# Minibinder variants against Cohnella general stress protein 26

The target is general stress protein 26 from Cohnella, or possibly one domain of it. Its site spans strands, helices and loops, mixing aromatic side chains with lysines and arginines.

Target sequence: MSDLEKKLTETIGKYKFGAFATVHDGQPSLRYMRVFNDGLTILLATHRDTHKVDELKANPKASLLLGLEGRIWPGEIVEVQGEVAISTDEELKSEVWKGYFEKWLDGPQDPDYVILKLAPTLILYTEKDGEQQTWRPS

Starting 72-residue minibinder: GELEIRIAPGMSVRTALQLARAMNIADDTGDDDRMVRLFDLADQAVTDPGKIPELEALIAEIIADYEREQAQ

Modelled complex:
């Protein structure tokens, strides 16, 4: 794993909520979601019976913006562009489970509980000093 | 909505950024009760702007509690 990939992995891991965008008939739709990562692979927990899941089945292209922390002077910004695969893998669902998910789901084995796996095709990283770095898959 | 937060039309940019910080804190500290409350108020605010002040108060409480604990 390159030094940039190690830095991105760490940086993504410290921003737990991000703005996640999907597309429906050319129209972007945006919402905040809980974000996990395994290296550069982004993981988002959701309920299968939602507009975002239907949209991703039709068009897997998605974007994620991290670094929205409520400061007048935001620090780092990470933008991830890529494609989403929808997973029902039980080990993955158990690994990312949070207690507050019970508001919508009946535990980590709930058949309505799915993981969105965003595979990056481009990551744009803006450091606190404004310097930018770009990552692309090899 | 379901495991997501939509930004209410009347919410300021400052409030939206602080909401992300408050959710980060509640998640990191295991404060599931206030996390559920954040989701509820944010969802209600989408159709009822009168909920924005209540959401802002909860955000401020979470951040203030966290910052006080870090100073100790």
């Amino acid at each position: 794993m390159s030094d940039l990939e190690k830095k991105l992995t760490e940086t993504i891991g410290k921003y737990k909520f991000g703005a996640f965008a999907t597309v429906h008939d050319g129209q972007p739709s945006l919402r905040y979601m809980r974000v996990f990562n395994d290296g550069l692979t982004i993981l988002l927990a959701t309920h299968r019976d939602t507009h975002k899941v239907d949209e991703l089945k039709a068009n897997p292209k998605a974007s994620l913006l991290l670094g929205l922390e409520g400061r007048i002077w935001p620090g780092e910004i990470v933008e991830v562009q890529g494609e989403v695969a929808i997973s029902t893998d039980e080990e993955l669902k158990s690994e990312v489970w949070k207690g507050y998910f019970e508001k919508w789901l009946d535990g980590p084995q709930d058949p309505d509980y799915v993981i969105l796996k965003l595979a990056p095709t481009l990551i744009l990283y803006t450091e606190k000093d404004g310097e930018q770095q770009t990552w692309r898959p090899s | 909505g379901e495991l997501e937060i939509r930004i209410a039309p009347g919410m300021s940019v400052r409030t939206a950024l602080q909401l992300a910080r408050a959710m980060n804190i509640a998640d990191d500290t295991g404060d599931d009760d206030r996390m559920v409350r954040l989701f509820d108020l944010a969802d209600q605010a989408v159709t009822d702007p009168g909920k924005i002040p209540e959401l802002e108060a909860l955000i401020a409480e979470i951040i203030a509690d966290y910052e006080r604990e870090q100073a100790q």

All structures and binding effects here come from computation, not experiment. Each variant is built on and compared with the reference, the best design so far. Changes are always to the binder and are carried forward only where stated.

## 1. Asp27Trp

Asp27, in binder helix 1, forms salt bridges with target Arg34 and Lys98, hydrogen-bonds to Tyr100 and touches Lys16. The predicted binding outcome for Asp27Trp, against the reference, is a large loss. Tryptophan touches all these residues plus target Phe36, but apparently cannot make up for the lost salt bridges and hydrogen bond.

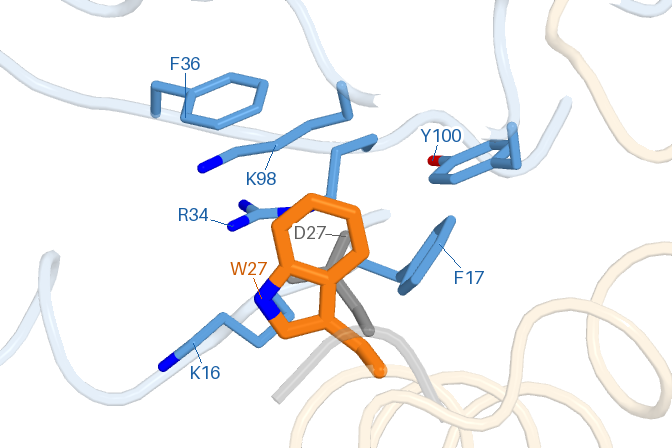
Asp27Trp, with the old side chain gray, the new one orange, and target residues including Arg34, Lys98 and Tyr100 blue. Here and below, any dashes link polar atoms that lie close in one sampled model; some don't hold up in repeat predictions, and the text doesn't count them.

## 2. Glu4Asp, Ile5Tyr, Asp27Met

In the binder's N-terminal loop, Glu4 pairs with target Arg31 and Lys52, and Ile5 shares a backbone hydrogen bond with target Tyr32. Asp27 bridges target Arg34 and Lys98. The modelled effect of these changes is reduced target engagement. Tyr5 adds packing on target Phe17 and Tyr32, but Asp4 bridges only to Lys52 and Met27 is uncharged. Lost charge pairing is a plausible cause, though no change is isolated.

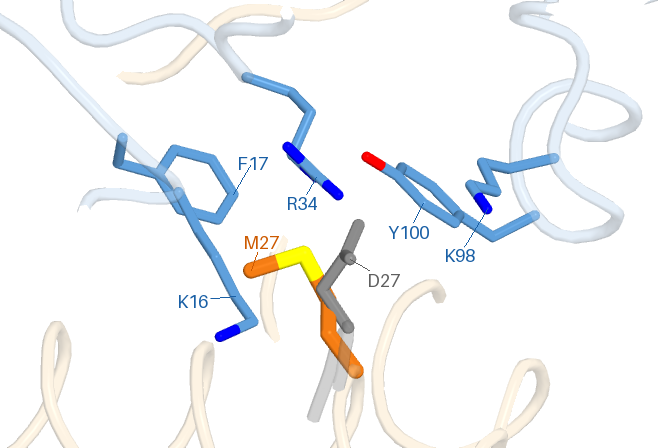
Asp27Met beside target Lys16, Phe17, Arg34, Lys98 and Tyr100.

## 3. Met35Trp

Met35, in binder helix 2, rests against target Phe17 and Tyr100. Given Met35Trp, the binder is expected to bind far worse. The indole also reaches target Trp104, but binder Val36 and Phe39 lose contact with target Lys103 and Tyr100 respectively, suggesting that its bulk displaces neighbours.

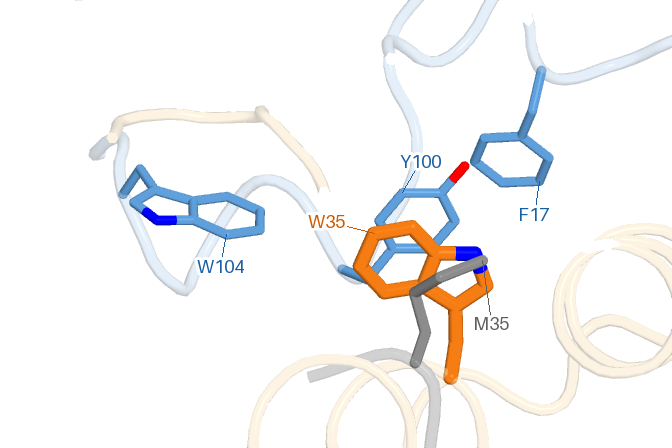
Met35Trp with target Phe17, Tyr100 and Trp104.

## 4. Leu17Asn, Arg21Gly, Met23Ile

Along helix 1, Leu17 contacts target Leu68 and Gly70, Arg21 lies near the like-charged target Arg71, and Met23 meets target Phe17 and Tyr32. The computed outcome is a large loss against the reference. Asn17 and Gly21 only graze the target, and Ile23 keeps just Phe17. Poorer hydrophobic packing and a helix loosened by glycine may both contribute.

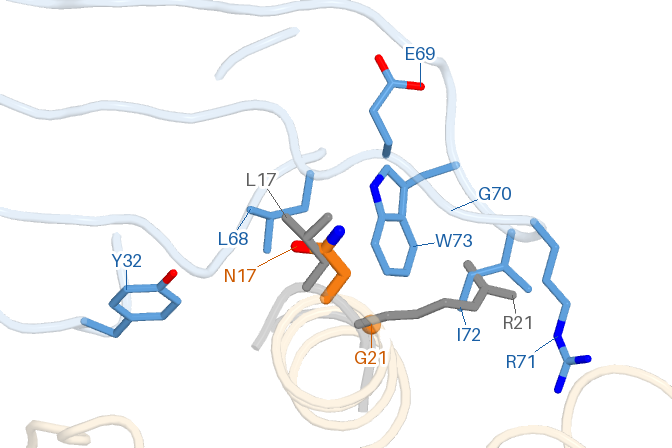
Leu17Asn and Arg21Gly with target Tyr32 and Leu68 through Trp73.

## 5. Met23Tyr

Binder Met23 lies against target Phe17 and Tyr32. With Met23Tyr, predicted engagement falls below the reference. Tyrosine keeps only Phe17, and binder Leu17 loses its packing on target Leu68 and its backbone bond to Gly70. A flexible chain probably fits here better than a rigid ring.

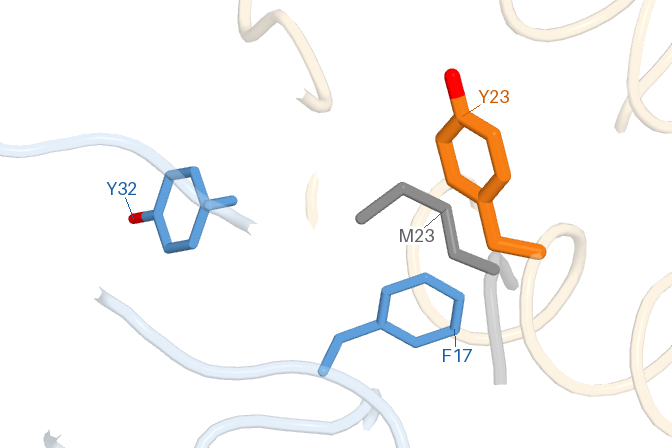
Met23Tyr beside target Phe17 and Tyr32.

## 6. Glu4Arg

Binder Glu4 forms salt bridges with target Arg31 and Lys52. If given Glu4Arg, the binder is predicted to bind worse. Arginine still touches Arg31, but both bridges vanish, and binder Glu2 leaves target His47 and Trp104. Charge repulsion likely unsettles the loop.

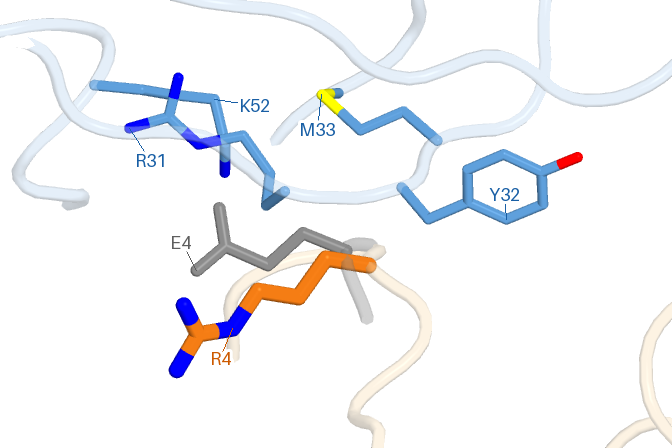
Glu4Arg with target Arg31, Tyr32, Met33 and Lys52.

## 7. Arg14Thr

Arg14, in helix 1, only brushes target Ile72. The predicted binding outcome for Arg14Thr is a wash. Threonine makes no lasting target contact, consistent with a peripheral position.

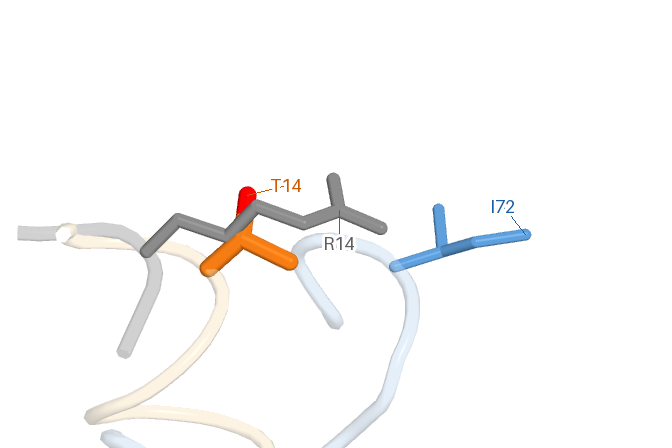
Arg14Thr near target Ile72.

## 8. Asp28Glu

Asp28, in helix 1, forms a salt bridge with target Lys16. Modelled engagement with Asp28Glu is comparable to the reference. Glutamate touches Lys16 without the bridge, suggesting that this pairing contributes little.

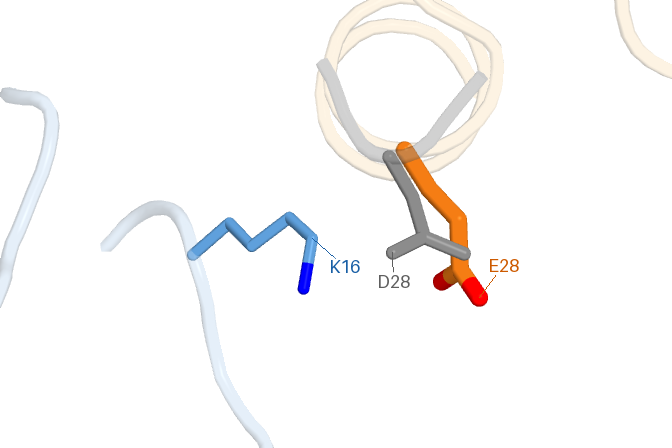
Asp28Glu beside target Lys16.

## 9. Asn24Ser

Asn24, in helix 1, leans on target Lys16. Given Asn24Ser, the binder is expected to bind better, and this variant becomes the reference. Serine keeps that contact and adds a hydrogen bond to target Glu69, the likely source of the gain.

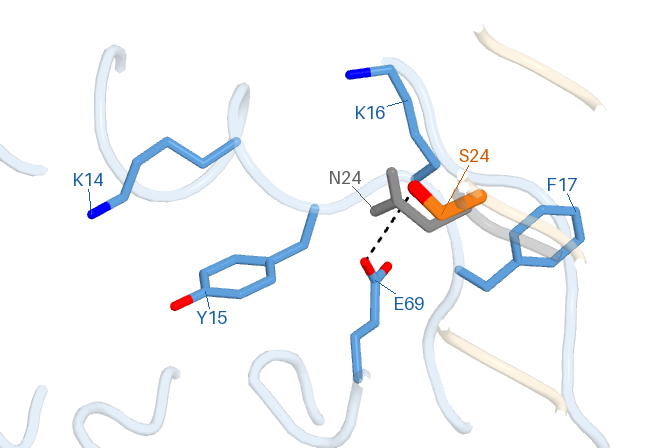
Asn24Ser with target Lys14 through Phe17 and Glu69.

## 10. Glu2Phe

Glu2, in the N-terminal loop, sits against target His47, Thr50 and Trp104, with a backbone hydrogen bond to Lys52. The computed outcome for Glu2Phe is a wash. Phenylalanine preserves these contacts, so the charge appears dispensable and a ring seems to add little.

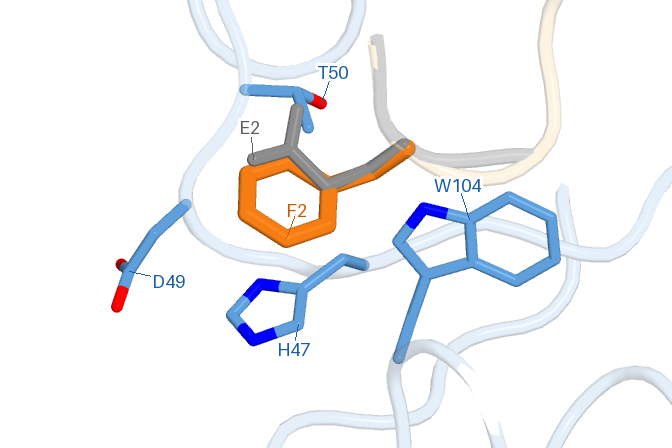
Glu2Phe with target His47, Asp49, Thr50 and Trp104.

## 11. Ile5Thr

Binder Ile5 holds target Tyr32 through a hydrogen bond between backbones. Ile5Thr leaves predicted engagement about level with the reference. Threonine keeps the bond and packs against Tyr32. The reliance on backbone atoms may explain this tolerance.

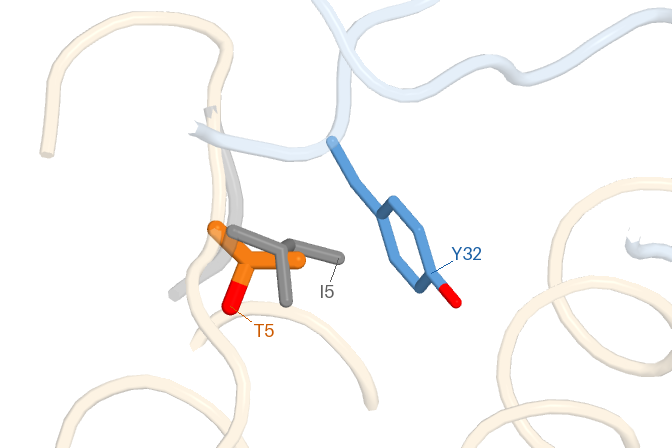
Ile5Thr beside target Tyr32.

## 12. Glu2Pro

Binder Glu2 still contacts target His47, Thr50, Trp104 and Lys52. If given Glu2Pro, the binder is predicted to bind better, and the change is carried forward. The contacts are unchanged and do not explain the gain. Proline restricts the backbone and may favor the loop's bound shape.

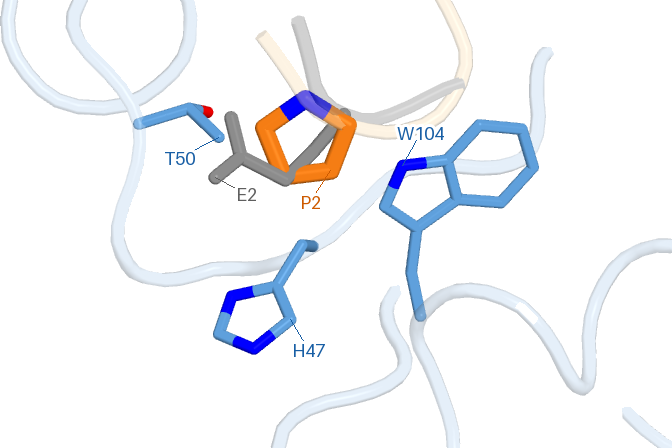
Glu2Pro with target His47, Thr50 and Trp104.

## 13. Leu17Tyr, Met35Tyr, Asp40Gln

Leu17 now touches target Leu68, Gly70 and Ile72. In helix 2, Met35 meets target Phe17 and Tyr100, and Asp40 pairs with target Lys103. The predicted outcome is a large loss against the reference. Tyr17 retains only Leu68, Tyr35 keeps both partners, and Gln40 gives up the salt bridge. Added bulk and lost charge could each be responsible.

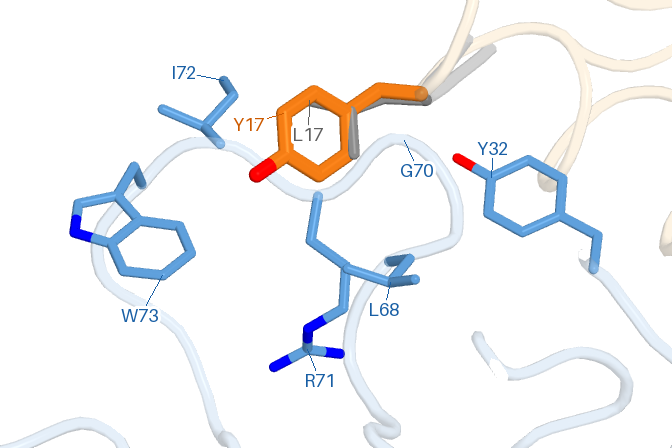
Leu17Tyr with target Tyr32, Leu68 and Gly70 through Trp73.

## 14. Asp28Glu

In the current reference, binder Asp28 scarcely reaches target Lys16. Computed engagement with Asp28Glu is again comparable. The longer side chain settles against Lys16, apparently to little benefit.

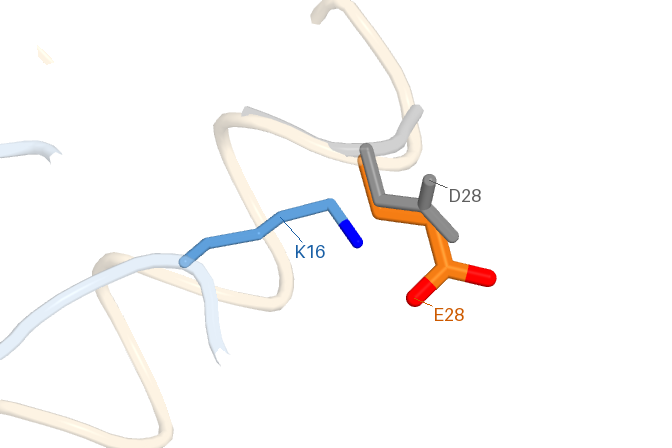
Asp28Glu with target Lys16.

## 15. Ala16Arg, Phe39Leu, Val46Ala

The backbone of Ala16, in helix 1, hydrogen-bonds to target Tyr32. In helix 2, Phe39 contacts target Tyr100, Lys103 and Trp104, while Val46 has no stable target partner. Given these changes, the binder is expected to bind worse. Arg16 loses the bond, Leu39 keeps the same partners, and Ala46 stays off the interface. The missing bond or aromatic ring may be the cause, but neither is tested alone.

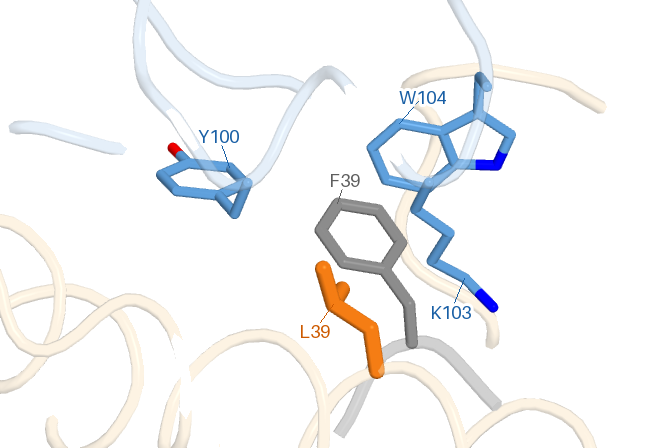
Phe39Leu with target Tyr100, Lys103 and Trp104.

## 16. Ile5Val, Gln18Asn, Asp28Glu

Ile5 now both bonds to and packs against target Tyr32. In helix 1, Gln18 skims target Gly70, and Asp28 skims target Lys16. The predicted binding outcome is a gain, and all three changes are kept. Val5 preserves its contacts, Asn18 leaves the target, Glu28 rests on Lys16, and binder Leu19 newly meets Tyr32. Asp28Glu alone makes little difference, which points to the other changes or to the combination.

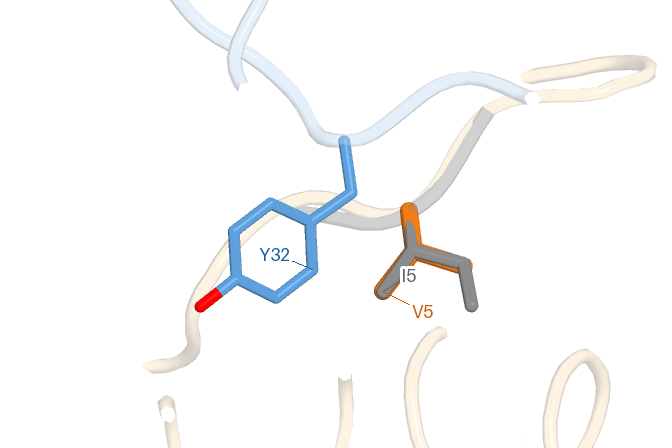
Ile5Val beside target Tyr32.

## What the predictions favor

The best design is variant 16, which carries Glu2Pro, Ile5Val, Gln18Asn, Asn24Ser and Asp28Glu. It has a confidently modelled interface and is predicted to bind far better than the start.

Final sequence: GPLEVRIAPGMSVRTALNLARAMSIADETGDDDRMVRLFDLADQAVTDPGKIPELEALIAEIIADYEREQAQ

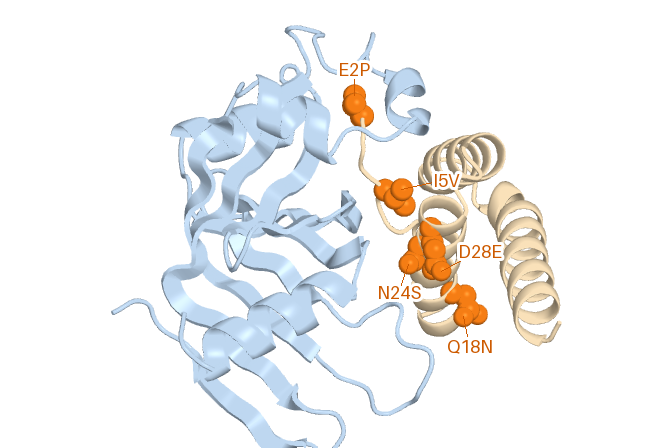
The final complex, with the target pale blue, the binder pale orange and side chains that differ from the start as orange spheres.

The predictions favor acidic side chains at binder position 4, facing target Arg31 and Lys52, and position 27, facing target Arg34 and Lys98. Flexible methionines at binder positions 23 and 35 suit the aromatic surface of target Phe17, Tyr32 and Tyr100. Proline is preferred at position 2, and serine at 24, where it can bond to target Glu69.

Binder Leu3, Ala16, Leu17, Phe39 and Asp40 also form part of the interface, as does the backbone at position 5, though their contributions are not isolated. Positions 14 and 28 tolerate the changes tried. The predictions argue against a positive charge at 4, a hydrophobic replacement at 27, and bulky rings at 23 or 35.